# Self-test: reading a nanobody's interface with a DUF1697 protein

The target is a DUF1697 domain-containing protein from the bacterium Henriciella, and the binder is a nanobody. No binder here was made or assayed: structures, contacts and outcomes are all computed, and every effect on binding is a prediction.

Target sequence: MNQWVVFLRGVNVGGNNKLPMKPLRDAMEAAGFEDVQTYIQSGNIVFRSSHASADAVGKAVTKLIEGAFGFAPRSHVRSADQLSRAIADNPFATKAQNDPKTVHVFFLAEAPGHKADLDAIYDLRAKSERTELIDDVFYLYAPDGIGRSKLVAQIEKWIPVPMTERNLRTVLAVHAMAATEGS

Starting binder sequence: EVQLVESGGGLVQAGDSLRLSCTASGRTDSIYAMAWFRQAPGKEREFVSVINMKNGGPDYADSVRGRFSISADSAKNTVYLQMNSLKPEDTAVYYCAVQTRSLLPEIEDDSYYGHWGQGTQVTVSS

Structure prediction before any mutation:
Amino acid sequence: MNQWVVFLRGVNVGGNNKLPMKPLRDAMEAAGFEDVQTYIQSGNIVFRSSHASADAVGKAVTKLIEGAFGFAPRSHVRSADQLSRAIADNPFATKAQNDPKTVHVFFLAEAPGHKADLDAIYDLRAKSERTELIDDVFYLYAPDGIGRSKLVAQIEKWIPVPMTERNLRTVLAVHAMAATEGS
Amino acid sequence: EVQLVESGGGLVQAGDSLRLSCTASGRTDSIYAMAWFRQAPGKEREFVSVINMKNGGPDYADSVRGRFSISADSAKNTVYLQMNSLKPEDTAVYYCAVQTRSLLPEIEDDSYYGHWGQGTQVTVSS
Repeated sequence: MNQWVVFLRGVNVGGNNKLPMKPLRDAMEAAGFEDVQTYIQSGNIVFRSSHASADAVGKAVTKLIEGAFGFAPRSHVRSADQLSRAIADNPFATKAQNDPKTVHVFFLAEAPGHKADLDAIYDLRAKSERTELIDDVFYLYAPDGIGRSKLVAQIEKWIPVPMTERNLRTVLAVHAMAATEGS
Repeated sequence: EVQLVESGGGLVQAGDSLRLSCTASGRTDSIYAMAWFRQAPGKEREFVSVINMKNGGPDYADSVRGRFSISADSAKNTVYLQMNSLKPEDTAVYYCAVQTRSLLPEIEDDSYYGHWGQGTQVTVSS
């Protein structure tokens, strides 16, 4: 039995892709996922499963949501250990010590390799923004928020792999939920 | 450049209703969604409600779902928050905020909102 974290892409976004969290937890438990927890409305799910891989977990979750709720959001899956590693690798932990919402963590479906145009990303940064790509995680320090960020508006053009983003406060809360289950 | 003006705050008793409004001016053609956040003394700013200005689709924080209702007059670039069955826990400064981008992943994350009002105080006494 492994501890898994799923970040859903594009749920509960301004009247689109409605996914009530309690019915989701109930449907997942009925389908055999164990100790299902969710955090806020953006589709952050922590659970245990005997599925052999992240790919198997992601397909199972997306299929369940399609059957029960009528749409198929992409599932970005991390093991509890992978999530711990992503947090430990965050190069902006000191900068965001007192305000973790200033760090935005983009979970990529795969390490982009040569597909990423990091020079283009660098050129799009605001003066206050800092970035780092580490394996399949892209970190953005944005102390002024991302509501006007040119980089965020174009990130999928220059890092063309499926992705979903969460701020670090959400990531830390989800990690704490996964750690509690593992203790 | 988008400017936001909130109004309608005040002092009310528990169980009362209050209606907030927020009007956007300036470059309003770029507005995708308008939202309400609130901040109580000593607490972090938290999401209350959002409405998609393109399709009218609303969403709510669980703590207000069923009691609060958001609506929009898109012709006036104005949103309303109808707050019913008010509780002392609803006491806060209420802020209007705007997204000018579609499909940001976390509607509850205030860092996604690029334009903010000055806030209006709502106080609910027992």

Residues are numbered sequentially along each chain, not by an antibody scheme.

The site combines a glycine-rich loop of the target (around G10 to K18), the strand M163 to N167, the loop G145 to R148, and nearby helix residues such as K101 and R169. In the starting binder, CDR2 faces the glycine-rich loop. CDR3 covers most of the rest: its E106 forms a salt bridge with the target's R166, and its D110 another with the target's K101.

Each problem alters the current template, the best design so far. Try to guess the outcome before reading the solution.

## CDR2 over the glycine-rich loop

Problem: Binder residue 57 sits in CDR2, where its glycine only grazes the target's G14 and G15. Is G57D harmful or helpful?

Solution: Neither, apparently; predicted binding is about the same, and the template stays. D57 now rests on the target's G15, and the binder's Y32 gains an H-bond to the target's N16. Probably the small, charged side chain finds little to work with, as no basic partner appears among its contacts.

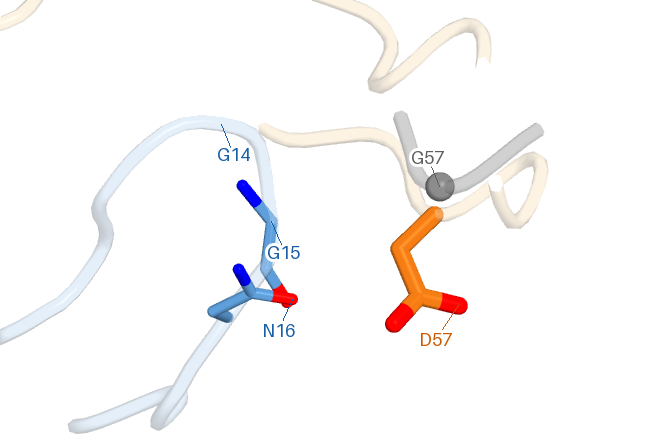
Close-up of G57D by the target's G14, G15 and N16, with the old side chain in gray, the new one in orange and the target's residues in blue. Here and below, any dashes link polar atoms that lie close in one sampled model; the description keeps to bonds found in a majority of the models.

Problem: The same glycine is now replaced by a large aromatic residue. Tell me whether the G57F variant gains or loses affinity for the target.

Solution: It gains affinity, by prediction, and becomes the template. F57 lies across the target's G14, G15 and K18, and the binder's N55 adds an H-bond to the backbone of G14. H115 loses its H-bond to the target's R148. The likely benefit is the broad surface that an aromatic ring lays over a loop with few side chains of its own.

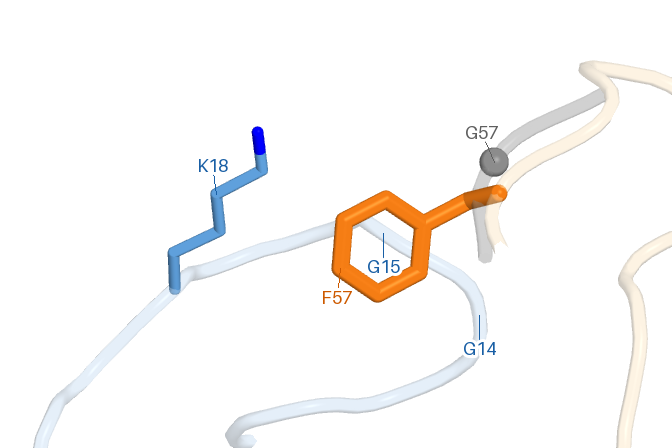
Close-up of G57F by the target's G14, G15 and K18.

## Along CDR3

Problem: Three CDR3 substitutions arrive together: L104T, D109G and H115Y. Would you be able to tell me whether they damage the interface between this binder and the target?

Solution: No, they likely benefit binding, and all three enter the template. On paper there are losses: L104 had only grazed the target's V13, T104 touches nothing lastingly, and G109 gives up an H-bond to the target's N167. Y115 still rests on R148. Meanwhile E106 is no longer crowded by the like-charged E165 of the target, which may help. Nothing here shows which substitution matters.

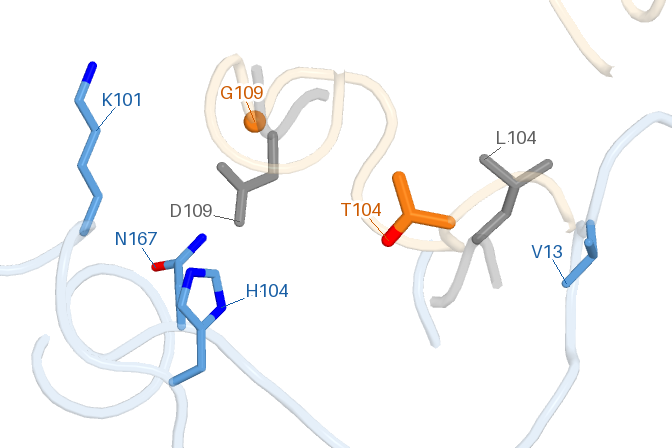
Close-up of L104T and D109G by the target's V13, K101, H104 and N167.

## CDR2 and CDR3 side by side

Problem: Residue 57 changes again, from phenylalanine to histidine. If it isn't too much trouble, could you let me know whether F57H is likely to hurt the interaction with the target?

Solution: No, the interaction probably stays the same, and the template keeps F57. Histidine covers the same target glycines, G14 and G15, and the binder's R101 gains an H-bond to the backbone of S149. A second ring, though smaller and more polar, seems able to stand in for the first.

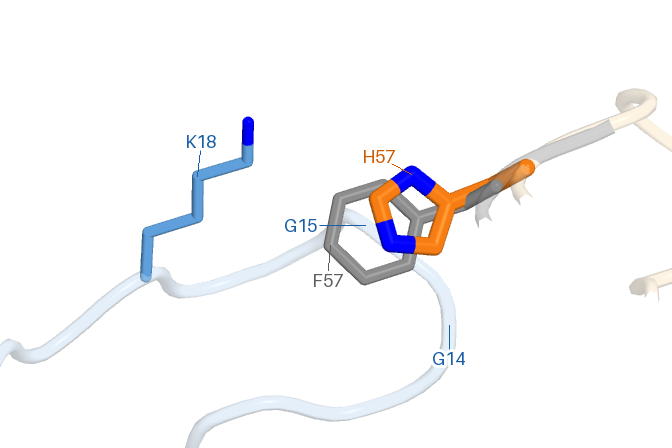
Close-up of F57H by the target's G14, G15 and K18.

Problem: Two lysines come in together, N52K in CDR2 and S111K in CDR3. Would you expect them to loosen this binder's hold on the target?

Solution: Yes, they loosen it, and the predicted loss is large; the template stays. N52 gives up its H-bond to the backbone of the target's G14, and K52 merely leans on that glycine. At 111, one of two backbone-to-backbone H-bonds goes, the one with G147, while that with I146 survives. Neither lysine finds an acidic partner, a plausible part of the trouble, but the two effects cannot be separated.

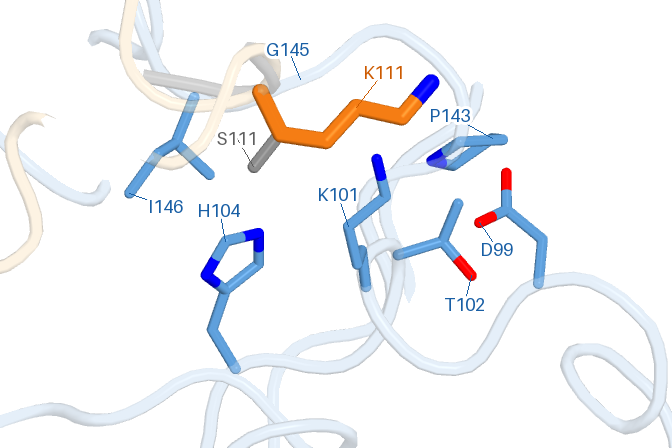
Close-up of S111K by the target's D99, K101, T102, H104, P143, G145 and I146.

## CDR3, residue by residue

Problem: P105 in CDR3 rests on the target's S42. Is P105G harmful or helpful?

Solution: Neither, apparently; predicted binding is about level, and the template stays. G105 only skims the target's S42, E165 and R166. The binder's L103 gains contact with I146, while R101 loses an H-bond to that residue's backbone. Proline's small contact was probably worth little.

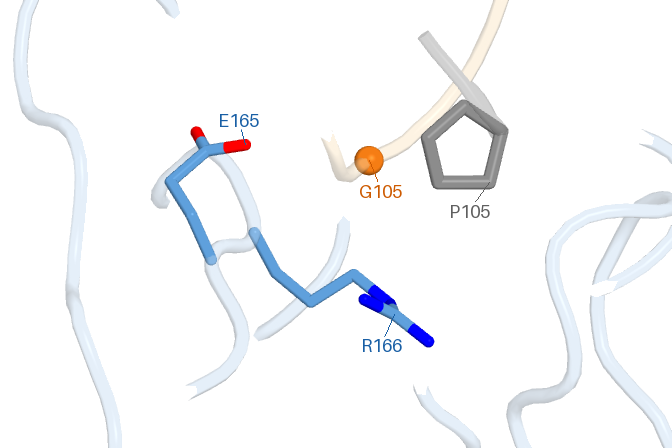
Close-up of P105G by the target's E165 and R166, with the old binder laid onto the new pose.

Problem: R101 in CDR3 lies against the target's A153 and forms an H-bond to the backbone of I146. Tell me whether the R101H variant gains or loses affinity for the target.

Solution: Neither; predicted affinity is about unchanged, and the template stays. H101 keeps the H-bond but leaves A153. Elsewhere, E44's salt bridge with the target's R169 disappears, as do H-bonds from N52 and N55 to G14, while Y32 gains H-bonds to the backbone of V13 and G14. Gains and losses may roughly cancel.

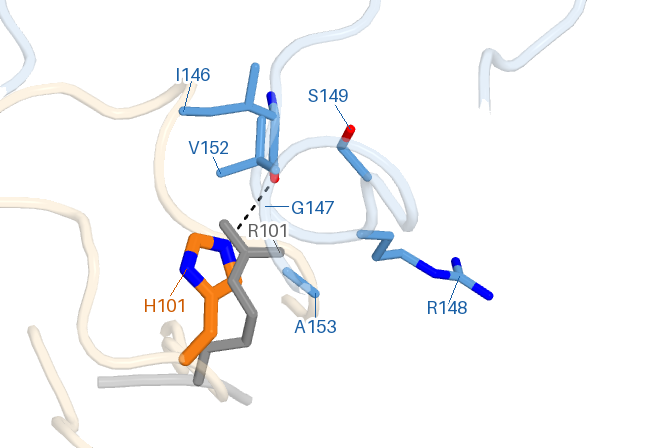
Close-up of R101H by the target's I146, G147, R148, S149, V152 and A153.

Problem: Y112 in CDR3 sits against the target's H104, I146 and E165. Would you be able to tell me whether Y112F damages the interface between this binder and the target?

Solution: Yes, binding likely suffers, and badly; the template stays. F112 keeps all three of those contacts but loses the H-bonds to E165 and to the backbone of N167. Since phenylalanine is tyrosine without its hydroxyl, that polar group probably matters a great deal here.

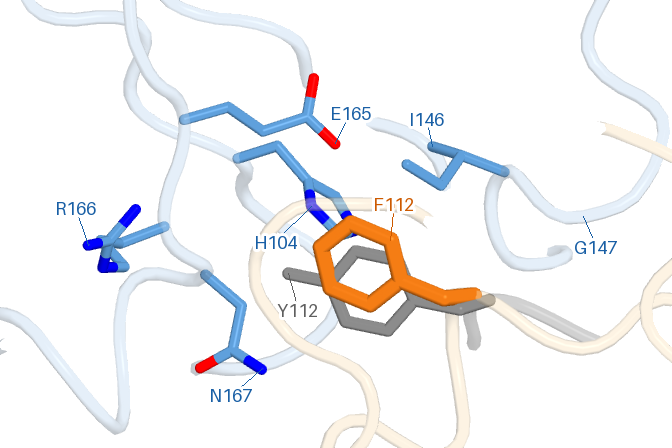
Close-up of Y112F by the target's H104, I146, G147, E165, R166 and N167.

Problem: G114, near the end of CDR3, lies close to the target's G147 and R148. If it isn't too much trouble, could you let me know whether G114L is likely to hurt the interaction with the target?

Solution: Yes, it likely hurts it, by a wide margin, and the template stays. The model no longer places the binder on the target with any confidence, so there are no new contacts to read. Leucine's bulk, where glycine has no side chain, is the likeliest culprit.

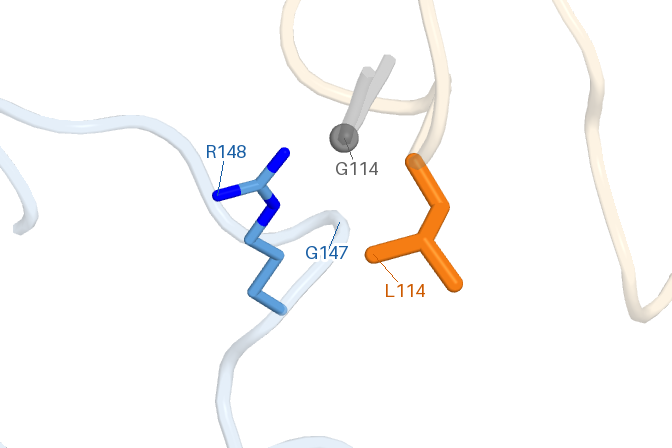
Close-up of G114L by the target's G147 and R148.

Problem: T100S and D110L, both in CDR3, are made together. T100 grazes the target's G147, and D110 holds a salt bridge with K101. Would you expect the pair to loosen this binder's hold on the target?

Solution: Yes, it loosens, by prediction, and the template stays. Neither new residue keeps a lasting contact, and the whole pose shifts. Leucine has no charge with which to answer K101, a likely cost, although T100S was never tried without it.

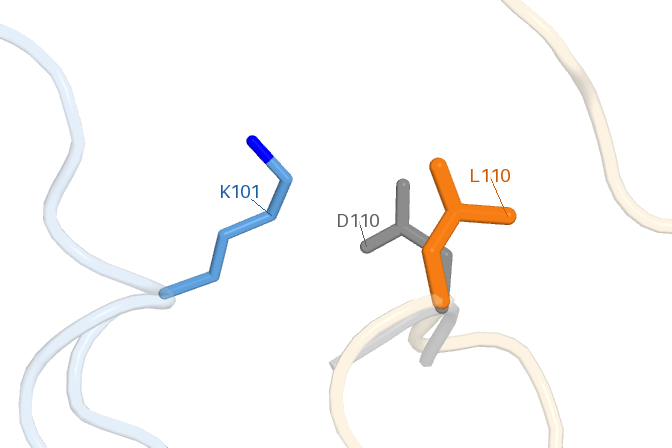
Close-up of D110L by the target's K101.

Problem: Residue 105 returns, this time going from proline to an acid. Is P105D harmful or helpful?

Solution: Helpful, apparently, and it joins the template. In a shifted pose, D105 forms a salt bridge with the target's R9 and H-bonds to T164 and to the backbone of G10. An acid beside an arginine is a natural match. In CDR2, F57 leaves G14, and N52 exchanges its H-bond to the backbone of G14 for one to V13.

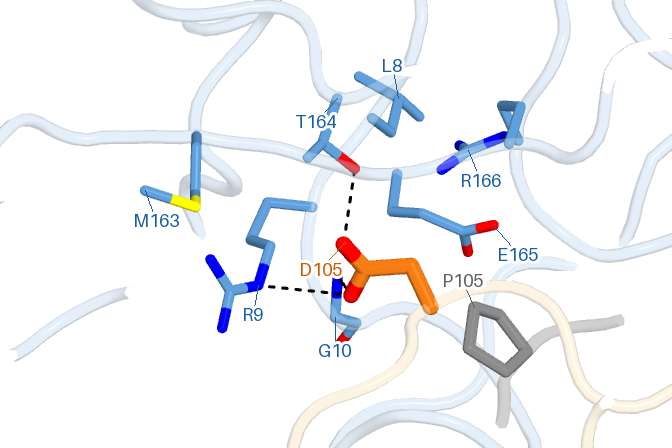
Close-up of P105D by the target's L8, R9, G10, M163, T164, E165 and R166.

Problem: T100V comes together with Y115H, which restores the starting histidine. Tell me whether this variant gains or loses affinity for the target.

Solution: It gains affinity, by prediction, and both substitutions enter the template. H115 forms an H-bond to the target's R148, where Y115 had only rested on it. V100 makes no lasting contact, but T104 now touches E165 and L103 touches G147. Credit cannot be divided, and since H115Y also arrived in a favorable set, position 115 remains ambiguous.

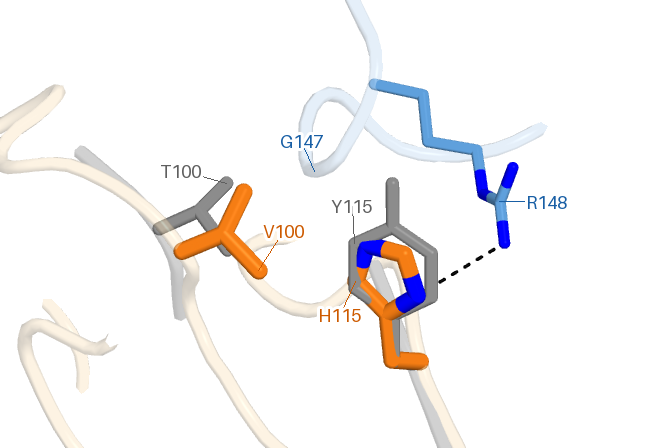
Close-up of T100V and Y115H by the target's G147 and R148.

## The CDR3 tip and its CDR2 neighbors

Problem: I51L in CDR2 is paired with D105S in CDR3. Would you be able to tell me whether the pair damages the interface between this binder and the target?

Solution: Yes, binding likely suffers, and severely; the template stays. S105 loses the salt bridge with the target's R9 and the H-bonds to G10 and T164, gaining one to E165. I51 had only brushed V13. The missing charge is a fair suspect, but this design alone cannot clear I51L.

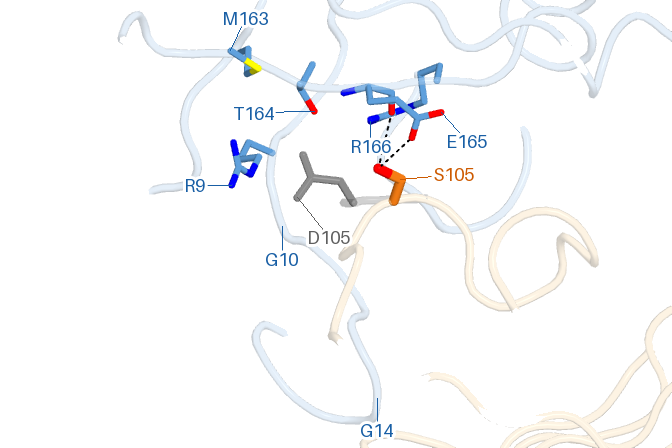
Close-up of D105S by the target's R9, G10, G14, M163, T164, E165 and R166.

Problem: Now D105S stands alone. If it isn't too much trouble, could you let me know whether it is likely to hurt the interaction with the target?

Solution: Yes, it likely hurts it, again by a large margin, and the template stays. S105 forms an H-bond to the target's R166 but loses everything D105 had. Serine is polar yet uncharged, so it cannot replace the salt bridge with R9. This substitution is enough for a large loss without I51L.

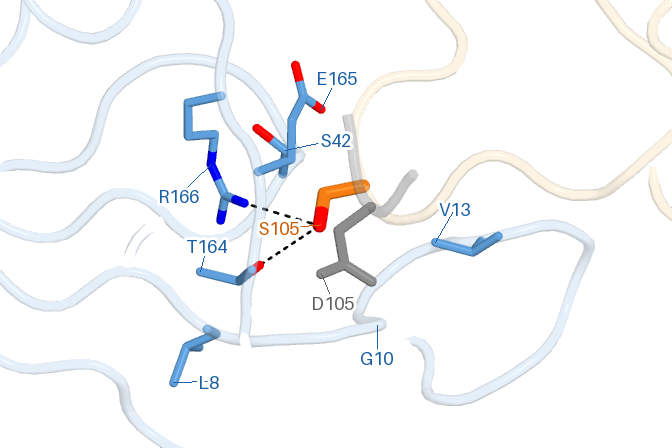
Close-up of D105S by the target's L8, G10, V13, S42, T164, E165 and R166.

Problem: T104 in CDR3 lies against the target's E165. Would you expect T104H to loosen this binder's hold on the target?

Solution: Yes, it loosens, and the predicted loss is large; the template stays. H104 leaves E165 and only skims V13, I146 and V152, while V50 and N52 in CDR2 lose their contacts with V13. The larger ring may fit poorly where threonine was compact.

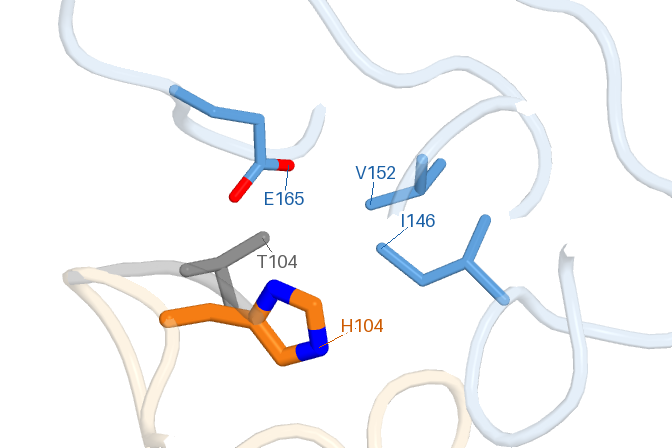
Close-up of T104H by the target's I146, V152 and E165.

Problem: E108 in CDR3 passes near the target's V13, I40, Q41 and S42. Is E108K harmful or helpful?

Solution: Harmful, apparently, and strongly so; the template stays. K108 merely grazes Q41, and CDR2 again loses contacts with V13 while regaining some with G14. The substitution reverses a charge, but the contacts do not explain so large a drop.

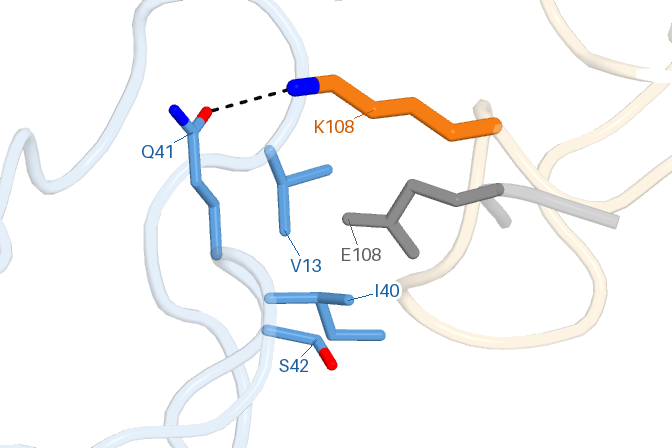
Close-up of E108K by the target's V13, I40, Q41 and S42.

Problem: F57G and T104I are made together. F57 now covers the target's N12, N16, N17 and K18, and T104 touches E165. Tell me whether this variant gains or loses affinity for the target.

Solution: It loses affinity, heavily, by prediction, and the template stays. G57 just grazes G15, and I104 just grazes V13. Losing the aromatic surface probably contributes, but the share due to T104I is unknown.

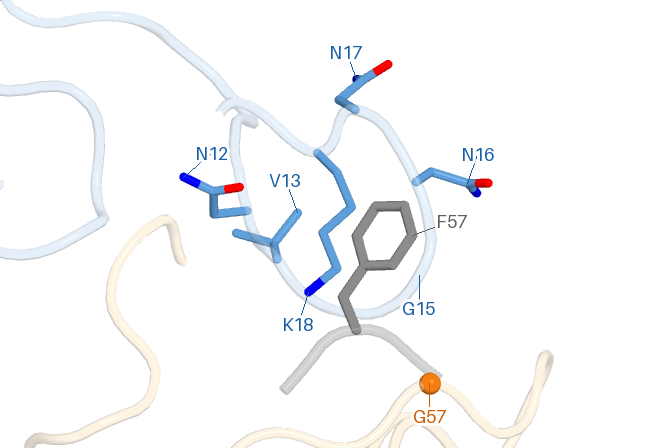
Close-up of F57G by the target's N12, V13, G15, N16, N17 and K18.

## The whole interface

The best design overall is the last template, predicted to bind far better than the start. It differs from the start by G57F, T100V, L104T, P105D and D109G.

Final binder sequence: EVQLVESGGGLVQAGDSLRLSCTASGRTDSIYAMAWFRQAPGKEREFVSVINMKNGFPDYADSVRGRFSISADSAKNTVYLQMNSLKPEDTAVYYCAVQVRSLTDEIEGDSYYGHWGQGTQVTVSS

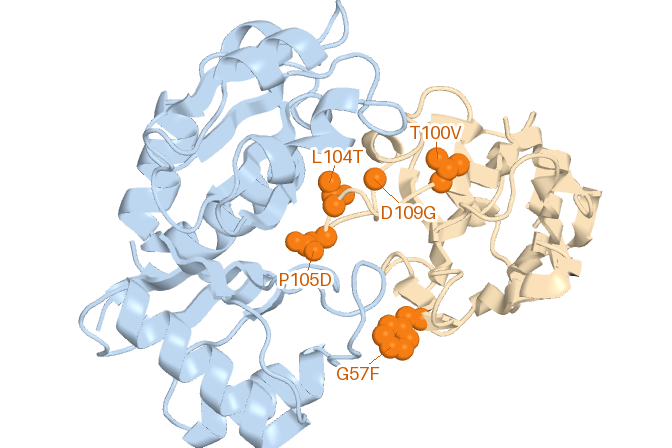
The whole final complex, with the target in pale blue, the binder in pale orange and the side chains that differ from the start as orange spheres.

## What this target wants from a binder

The predictions favor an aromatic side chain at binder position 57, over the target's glycine-rich loop. Phenylalanine beats glycine there, histidine roughly matches it, and aspartate adds nothing over glycine.

At 105 they favor an acid facing the target's R9: proline and glycine are about equal, aspartate is better, and serine gives up the gain. At 112 they favor tyrosine, hydroxyl included, and at 114 glycine rather than bulky leucine. E108 is best left acidic, for reasons the contacts leave open.

Other lessons are softer. Threonine at 104 looks preferable to histidine, and perhaps to leucine or isoleucine, which were tested only in company. Keeping D110 opposite the target's K101 seems wise, as does avoiding lysine at 52 and 111 together. Position 101 tolerates histidine, while 100, 109 and 115 changed only alongside others, so their own preferences remain unsettled.